Biochemist: We have a 67-residue minibinder against the damage-inducible protein DinB from Gammaproteobacteria.

Target sequence: MSAKNLLHSLYQYKAWTEEELFKYLKASTAKAYPDEMAKAMYWLSHINIVDQLFIARLKGKPDEFDSVVTDQPQDLIQLEEQFSKANQWFVEYTEAITPAELADHVTFTFKDGKPGNMTKEQILAHVLSHGLQHRGSVATILPGEILQDHKDHFTTFLKR

Starting binder: MDQARAARLAEWVDFMMSMARLRGDSETYRELERLYNRTHEAAARNESNDVLEAVHQRTNELMALYE

Here is the predicted structure of the unmutated complex.
């Protein structure tokens, strides 16, 4: 079994767990915690910007971002739509990519100006680990009343 | 001094401090902490908005590096 099948399953998990997260963030309970929600939105915007950067790099296209972070207020529904589009793209990409293509190198420039050279499978692994780490930060910021029974675990995804 | 702007800037710097800490970048974290404290001090003393502009610019420079 190739790394492709594992990556595809992990991107299905990413799509599922992030969709579930936004369901909790849209619940009325979140309105009682505006400061915590504002901080969570900075983290989520950062996740999405990095996702979009690597999508552009995988496509061989320029990106539209000056920075990996934004100080601009972002609408929760709008950010949810951006996550959904990126995740649909990743799921379709990992479904279609061949095991041979996973070893292909992508060259680019990081936002700090340094040269980047990663295989497609390294890029896909980084996006997963980067997003997971920062979703962990969101989980520690938000009160338990918001996230309640949300379990951001690959094992939870596999048992659904 | 625009008190609402100062509060939003402090939240922004605090987010950046958290990111620097997560990455183990103690030099950047300490500088961001000084900027965070400077923002609150300037707001408490009702100083010029020029302080907020300087803090915002320096914070962006420090954080360009984190993909």

How does the starting design sit?

Structural biologist: Every structure and outcome here is computed, with no assay behind it. The binder's first helix lays Trp12, Phe15, Met16, Met19 and Leu22 across a target surface that includes Tyr42, Trp43, His46 and Val69. From its third helix, His56 hydrogen-bonds to target Asp71, and its tail reaches target Arg57 and Asp112.

Biochemist: How does changing the binder's glutamate 67 to leucine affect affinity?

Structural biologist: It is predicted to lower it sharply. This last residue rests against target Leu53, Val68 and Phe110, forms a salt bridge with target Arg57, and hydrogen-bonds to target Lys111 and His126. Leucine leaves no reliable binding arrangement, plausibly because a hydrocarbon cannot stand in for the carboxylate.

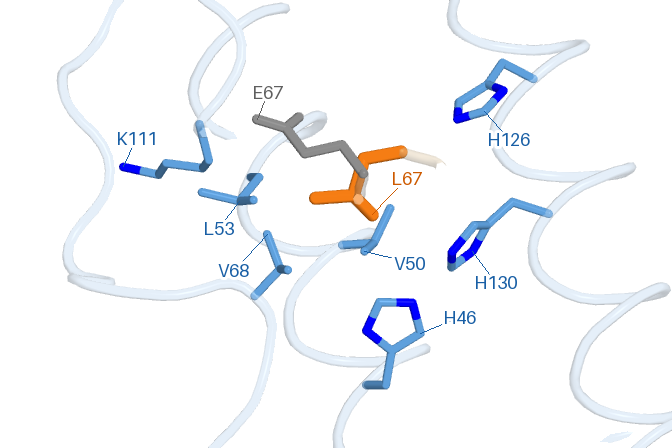
Glutamate 67 to leucine, with the old side chain gray, the new one orange, and target residues including Leu53, Val68 and Lys111 blue. Only one of the repeated predictions is pictured each time, with dashes for its possible hydrogen bonds; the text counts only contacts that most of the models share.

Biochemist: What change is expected for leucine 22 to asparagine?

Structural biologist: A predicted increase, making this candidate the running best. On the first helix, leucine lies against target Trp43 and Gln133. Asparagine keeps the tryptophan contact and hydrogen-bonds to target Ser137, suggesting that this spot suits a polar group.

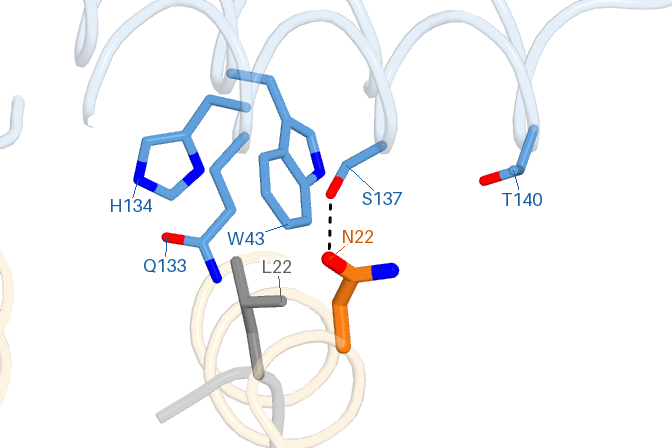
Leucine 22 to asparagine, near target Trp43, Gln133 and Ser137.

Biochemist: Does asparagine 22 to tryptophan compromise binding relative to the running best?

Structural biologist: Yes, severely, in the prediction. Asparagine fits beside target Trp43 and Ser137, whereas the tryptophan candidate cannot be placed with confidence. The ring may be too bulky.

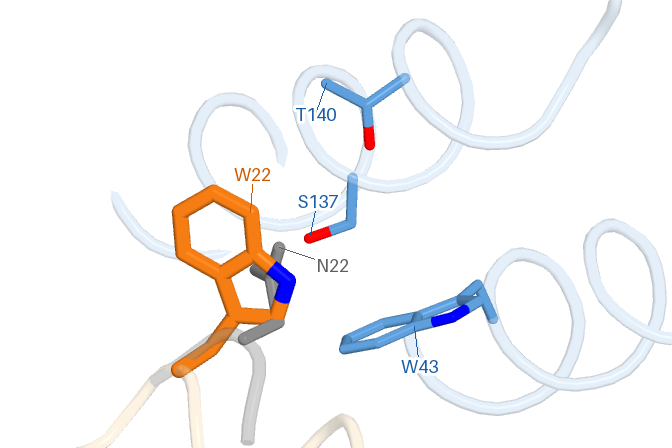
Asparagine 22 to tryptophan, beside target Trp43, Ser137 and Thr140.

Biochemist: Is methionine 63 to leucine positive, negative or null for affinity?

Structural biologist: Negative, as modelled. Methionine, on the third helix, presses against target Val69, while leucine only grazes target Val68. The branched side chain probably lacks the reach.

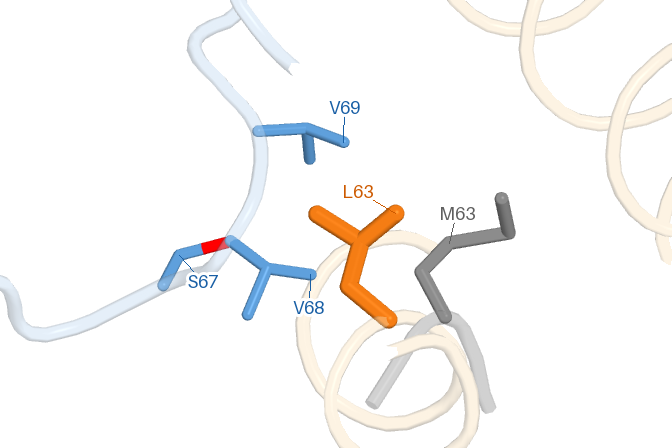
Methionine 63 to leucine, with target Ser67, Val68 and Val69.

Biochemist: How do methionine 19 to leucine and glutamate 67 to glutamine together change affinity?

Structural biologist: Predicted affinity falls steeply. Met19 normally meets target Trp43 and His46, and Glu67 pairs with target Arg57, but no convincing complex emerges now. Altered packing, lost charge or both could be responsible.

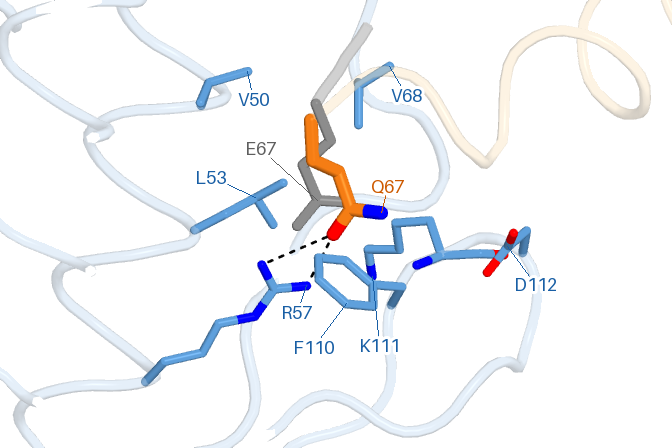
Glutamate 67 to glutamine, near target Arg57, Phe110 and Lys111.

Biochemist: What should we expect from aspartate 14 to asparagine with phenylalanine 15 to alanine?

Structural biologist: A large computed increase, and both carry forward. Position 14 goes from no stable contact to brushing target Lys39. Alanine keeps phenylalanine's contacts with target Lys39 and Tyr42, and its backbone hydrogen-bonds to target Trp43. Less bulk may let the first helix settle better, though this candidate cannot separate the replacements.

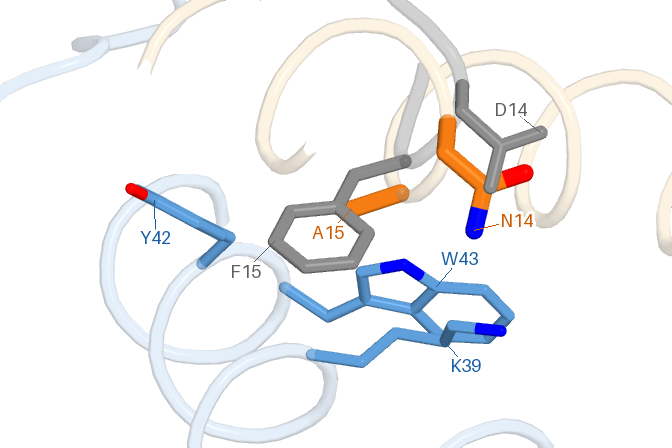
Aspartate 14 to asparagine and phenylalanine 15 to alanine, with target Lys39, Tyr42 and Trp43.

Biochemist: Does tryptophan 12 to phenylalanine with asparagine 22 to glutamine compromise binding?

Structural biologist: No, it is predicted to match the running best, which stays. Phenylalanine covers the same patch around target Tyr42 but loses tryptophan's hydrogen bond to the target's Thr70 backbone. Glutamine, another amide, keeps the bond to target Ser137 and adds target Thr140.

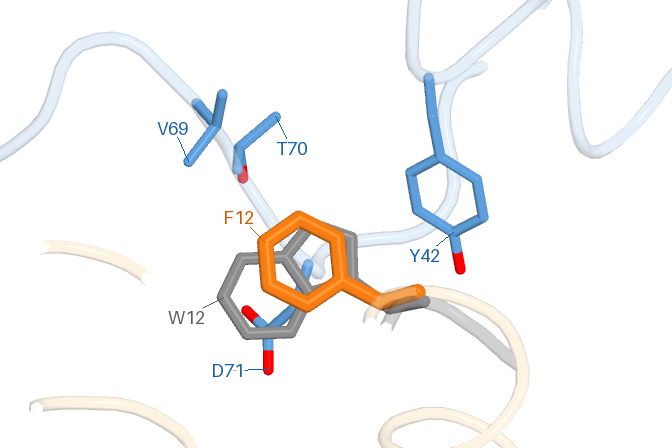
Tryptophan 12 to phenylalanine, with target Tyr42, Val69, Thr70 and Asp71.

Biochemist: How would you rate glutamate 11 to glutamine, histidine 56 to arginine and leucine 65 to glycine together?

Structural biologist: Positive, by prediction, and all three join the running best. On the first helix, Gln11 hydrogen-bonds to target Asp35, where glutamate puts like charges together. Arg56 touches target Asp71 without histidine's hydrogen bond, and position 65 in the tail still skims target Asp112. Relieved repulsion is plausible, but no replacement is isolated.

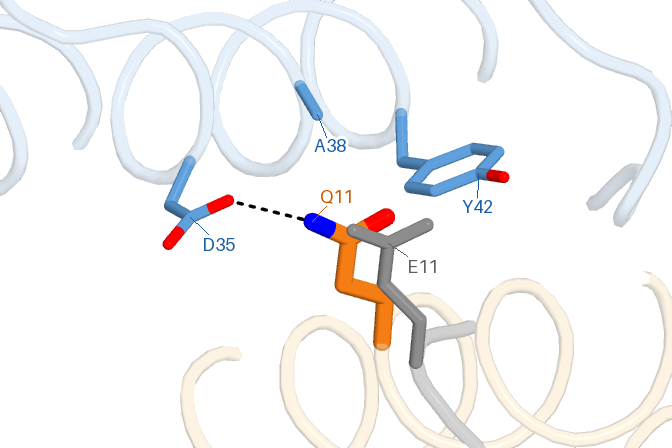
Glutamate 11 to glutamine, near target Asp35, Ala38 and Tyr42.

Biochemist: How does returning asparagine 14 to aspartate change affinity?

Structural biologist: Predicted affinity holds steady, so asparagine stays. Its hydrogen bond to target Lys39 becomes a salt bridge without evident benefit. That points to Ala15 as the likelier source of the earlier paired gain.

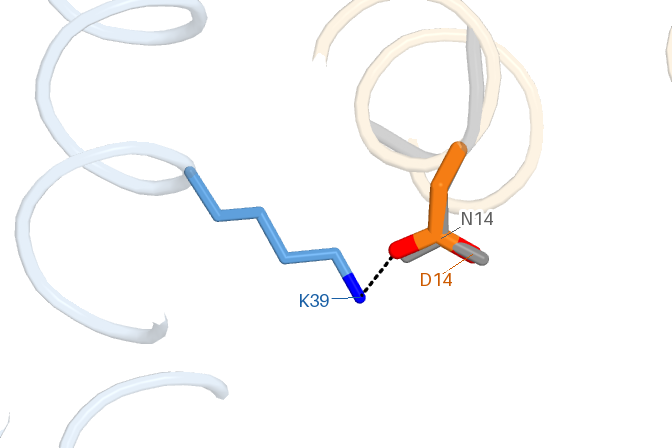
Asparagine 14 to aspartate, beside target Lys39.

Biochemist: What is the expected change for serine 18 to glutamine?

Structural biologist: None to speak of in the prediction. This first-helix position trades a hydrogen bond to target Trp43 for one to target Lys39 while leaning on the tryptophan, apparently an even exchange.

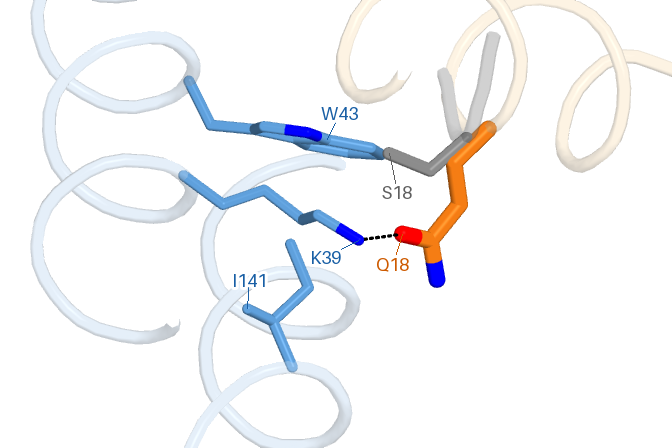
Serine 18 to glutamine, with target Lys39, Trp43 and Ile141.

Biochemist: Does methionine 63 to glutamine compromise binding?

Structural biologist: Yes, modelled binding suffers greatly, and the binder's placement becomes uncertain. Glutamine has similar length but a polar tip. Taken with the leucine result, this suggests that target Val69 needs a partner both long and hydrophobic.

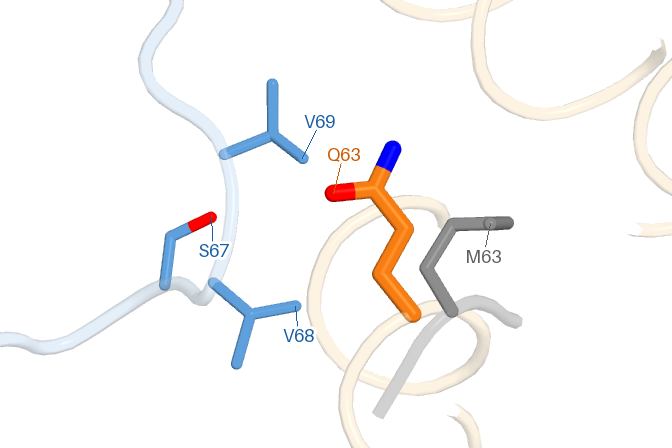
Methionine 63 to glutamine, near target Val68 and Val69.

Biochemist: How does asparagine 60 to aspartate rate?

Structural biologist: Null, as computed. Either side chain sits on the third helix against target Ser67 and hydrogen-bonds to it, so the charge seems to matter little.

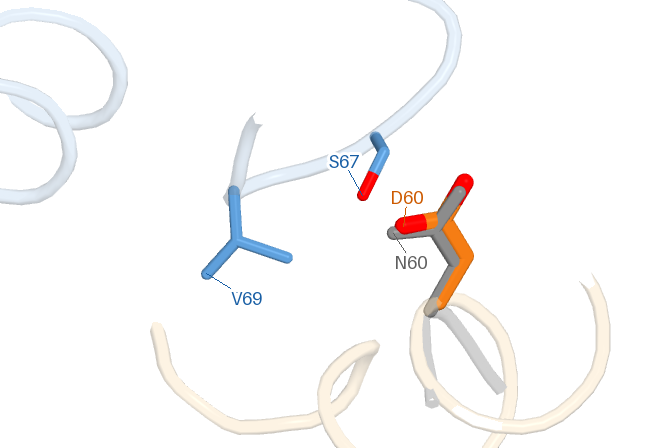
Asparagine 60 to aspartate, with target Ser67 and Val69.

Biochemist: And how does asparagine 60 to serine change affinity?

Structural biologist: It is expected to leave it about the same. Serine loses the bond to target Ser67 and only brushes that residue and target Val69, so the bond probably contributes little.

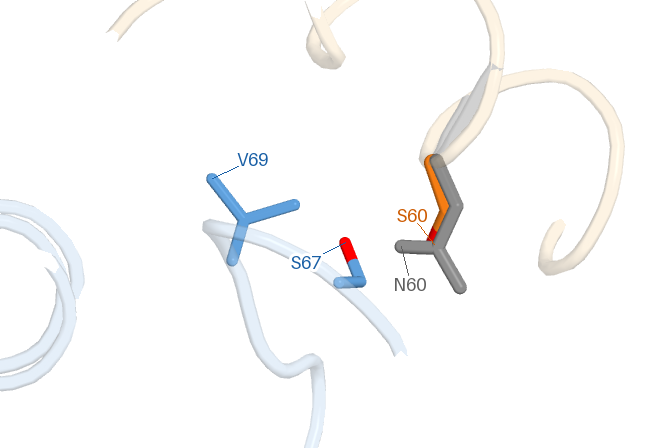
Asparagine 60 to serine, with target Ser67 and Val69.

Biochemist: What is expected from tryptophan 12 to phenylalanine with asparagine 14 to arginine?

Structural biologist: No appreciable predicted change. Phenylalanine again preserves the packing without the bond to target Thr70. Arginine gives up the bond to target Lys39 and finds no lasting partner. Both positions appear to have some latitude.

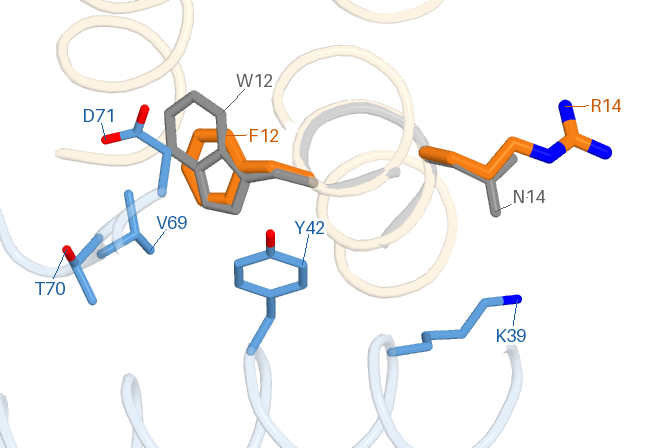
Tryptophan 12 to phenylalanine and asparagine 14 to arginine, near target Lys39, Tyr42 and Thr70.

Biochemist: Does arginine 23 to asparagine compromise binding?

Structural biologist: No, modelled binding matches the running best, which remains unchanged. This first-helix residue switches its hydrogen bond from target His134 to target Gln133, and either seems acceptable.

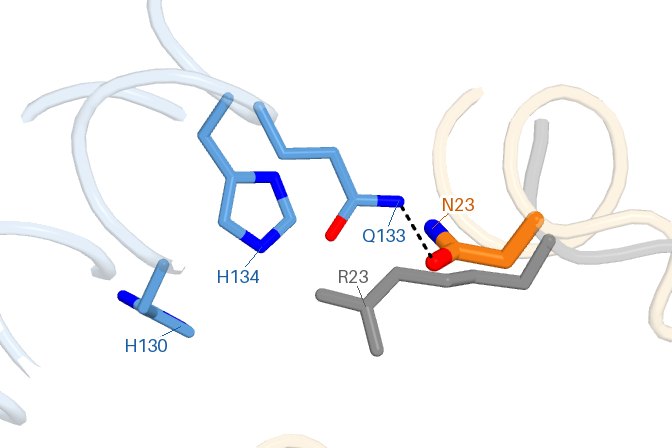
Arginine 23 to asparagine, with target His130, Gln133 and His134.

Biochemist: Is asparagine 60 to tyrosine positive, negative or null?

Structural biologist: Positive in the prediction, giving a new running best. Asparagine reaches only target Ser67. Tyrosine also spans target Val69, Thr70 and Asp71, hydrogen-bonding to that aspartate's backbone and side chain, while binder Arg56 gains a salt bridge to it. A long ring with a hydroxyl tip seems well suited to this loop.

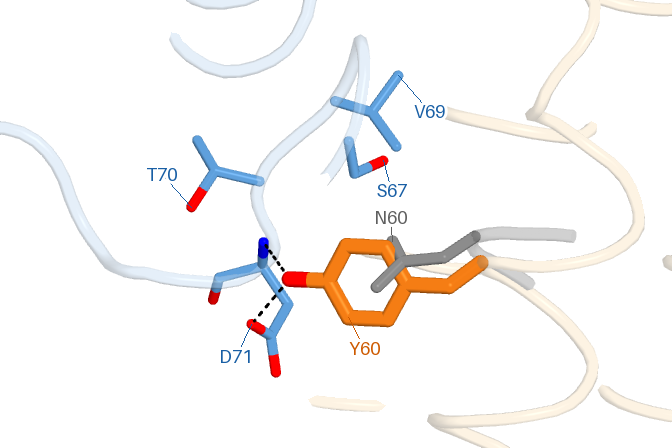
Asparagine 60 to tyrosine, with target Ser67, Val69, Thr70 and Asp71.

Biochemist: How does returning asparagine 22 to leucine change affinity?

Structural biologist: It is predicted to lower it greatly. Leucine touches target Trp43, Gln133 and Ser137 but cannot make the hydrogen bonds asparagine now forms with the latter two. Filling the space appears insufficient.

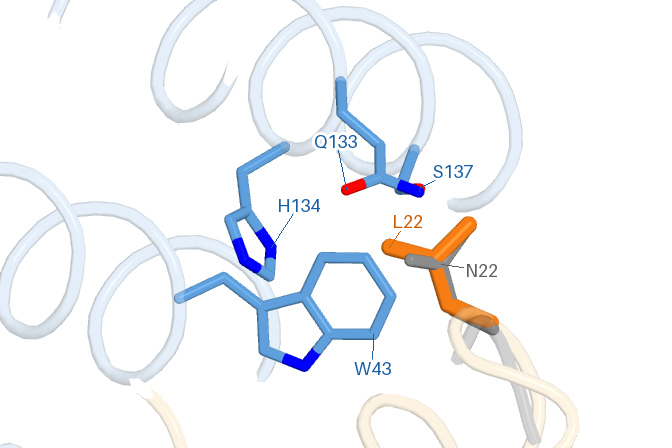
Asparagine 22 to leucine, near target Trp43, Gln133 and Ser137.

Biochemist: What change is expected for alanine 15 to aspartate with tyrosine 60 to lysine?

Structural biologist: A large computed decrease. Aspartate puts a charge against target Tyr42, where alanine sits, and also touches target Lys39. Lysine forms a salt bridge with target Asp66 but loses tyrosine's hold on target Val69, Thr70 and Asp71. Either replacement could account for the drop.

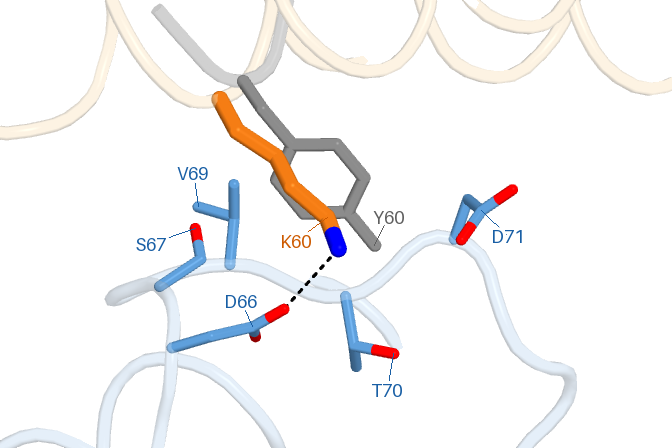
Tyrosine 60 to lysine, with target Asp66, Ser67, Val69 and Asp71.

Biochemist: Does asparagine 22 to serine compromise binding?

Structural biologist: Yes, predicted binding weakens. Serine still meets target Trp43 but loses the bonds to target Gln133 and Ser137. Although polar, it is probably too short.

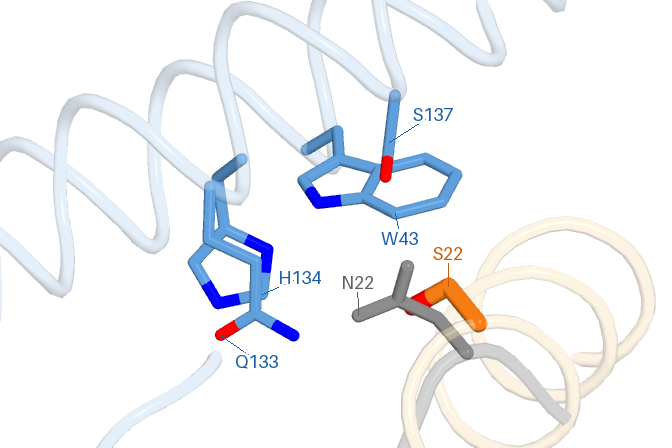
Asparagine 22 to serine, near target Trp43, Gln133 and Ser137.

Biochemist: Which candidate is best overall?

Structural biologist: The one carrying Gln11, Asn14, Ala15, Asn22, Arg56, Tyr60 and Gly65. It is predicted to bind far better than the start, with a confidently modelled interface.

Its sequence: MDQARAARLAQWVNAMMSMARNRGDSETYRELERLYNRTHEAAARNESNDVLEAVRQRTYELMAGYE

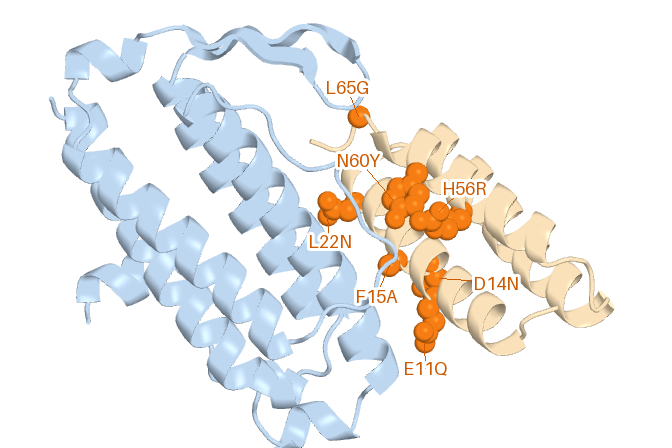
The final complex, with the target pale blue, the binder pale orange and side chains that differ from the start as orange spheres.

Biochemist: So what does this target want from a binder?

Structural biologist: The predictions favor a terminal glutamate at 67 facing target Arg57, a long hydrophobic methionine at 63 against target Val69, and tyrosine at 60 reaching along the loop to target Asp71. At 22 they favor an amide that can hydrogen-bond to target Ser137.

With less certainty, because the replacements come in groups, they favor a small residue at 15 and a neutral one at 11 beside target Asp35, and support keeping an aromatic ring at 12 and methionine at 19. Binder positions 14, 18 and 23 tolerate the polar alternatives tried.

They argue against leucine at 67, leucine or glutamine at 63, and a hydrophobic, oversized or very short side chain at 22.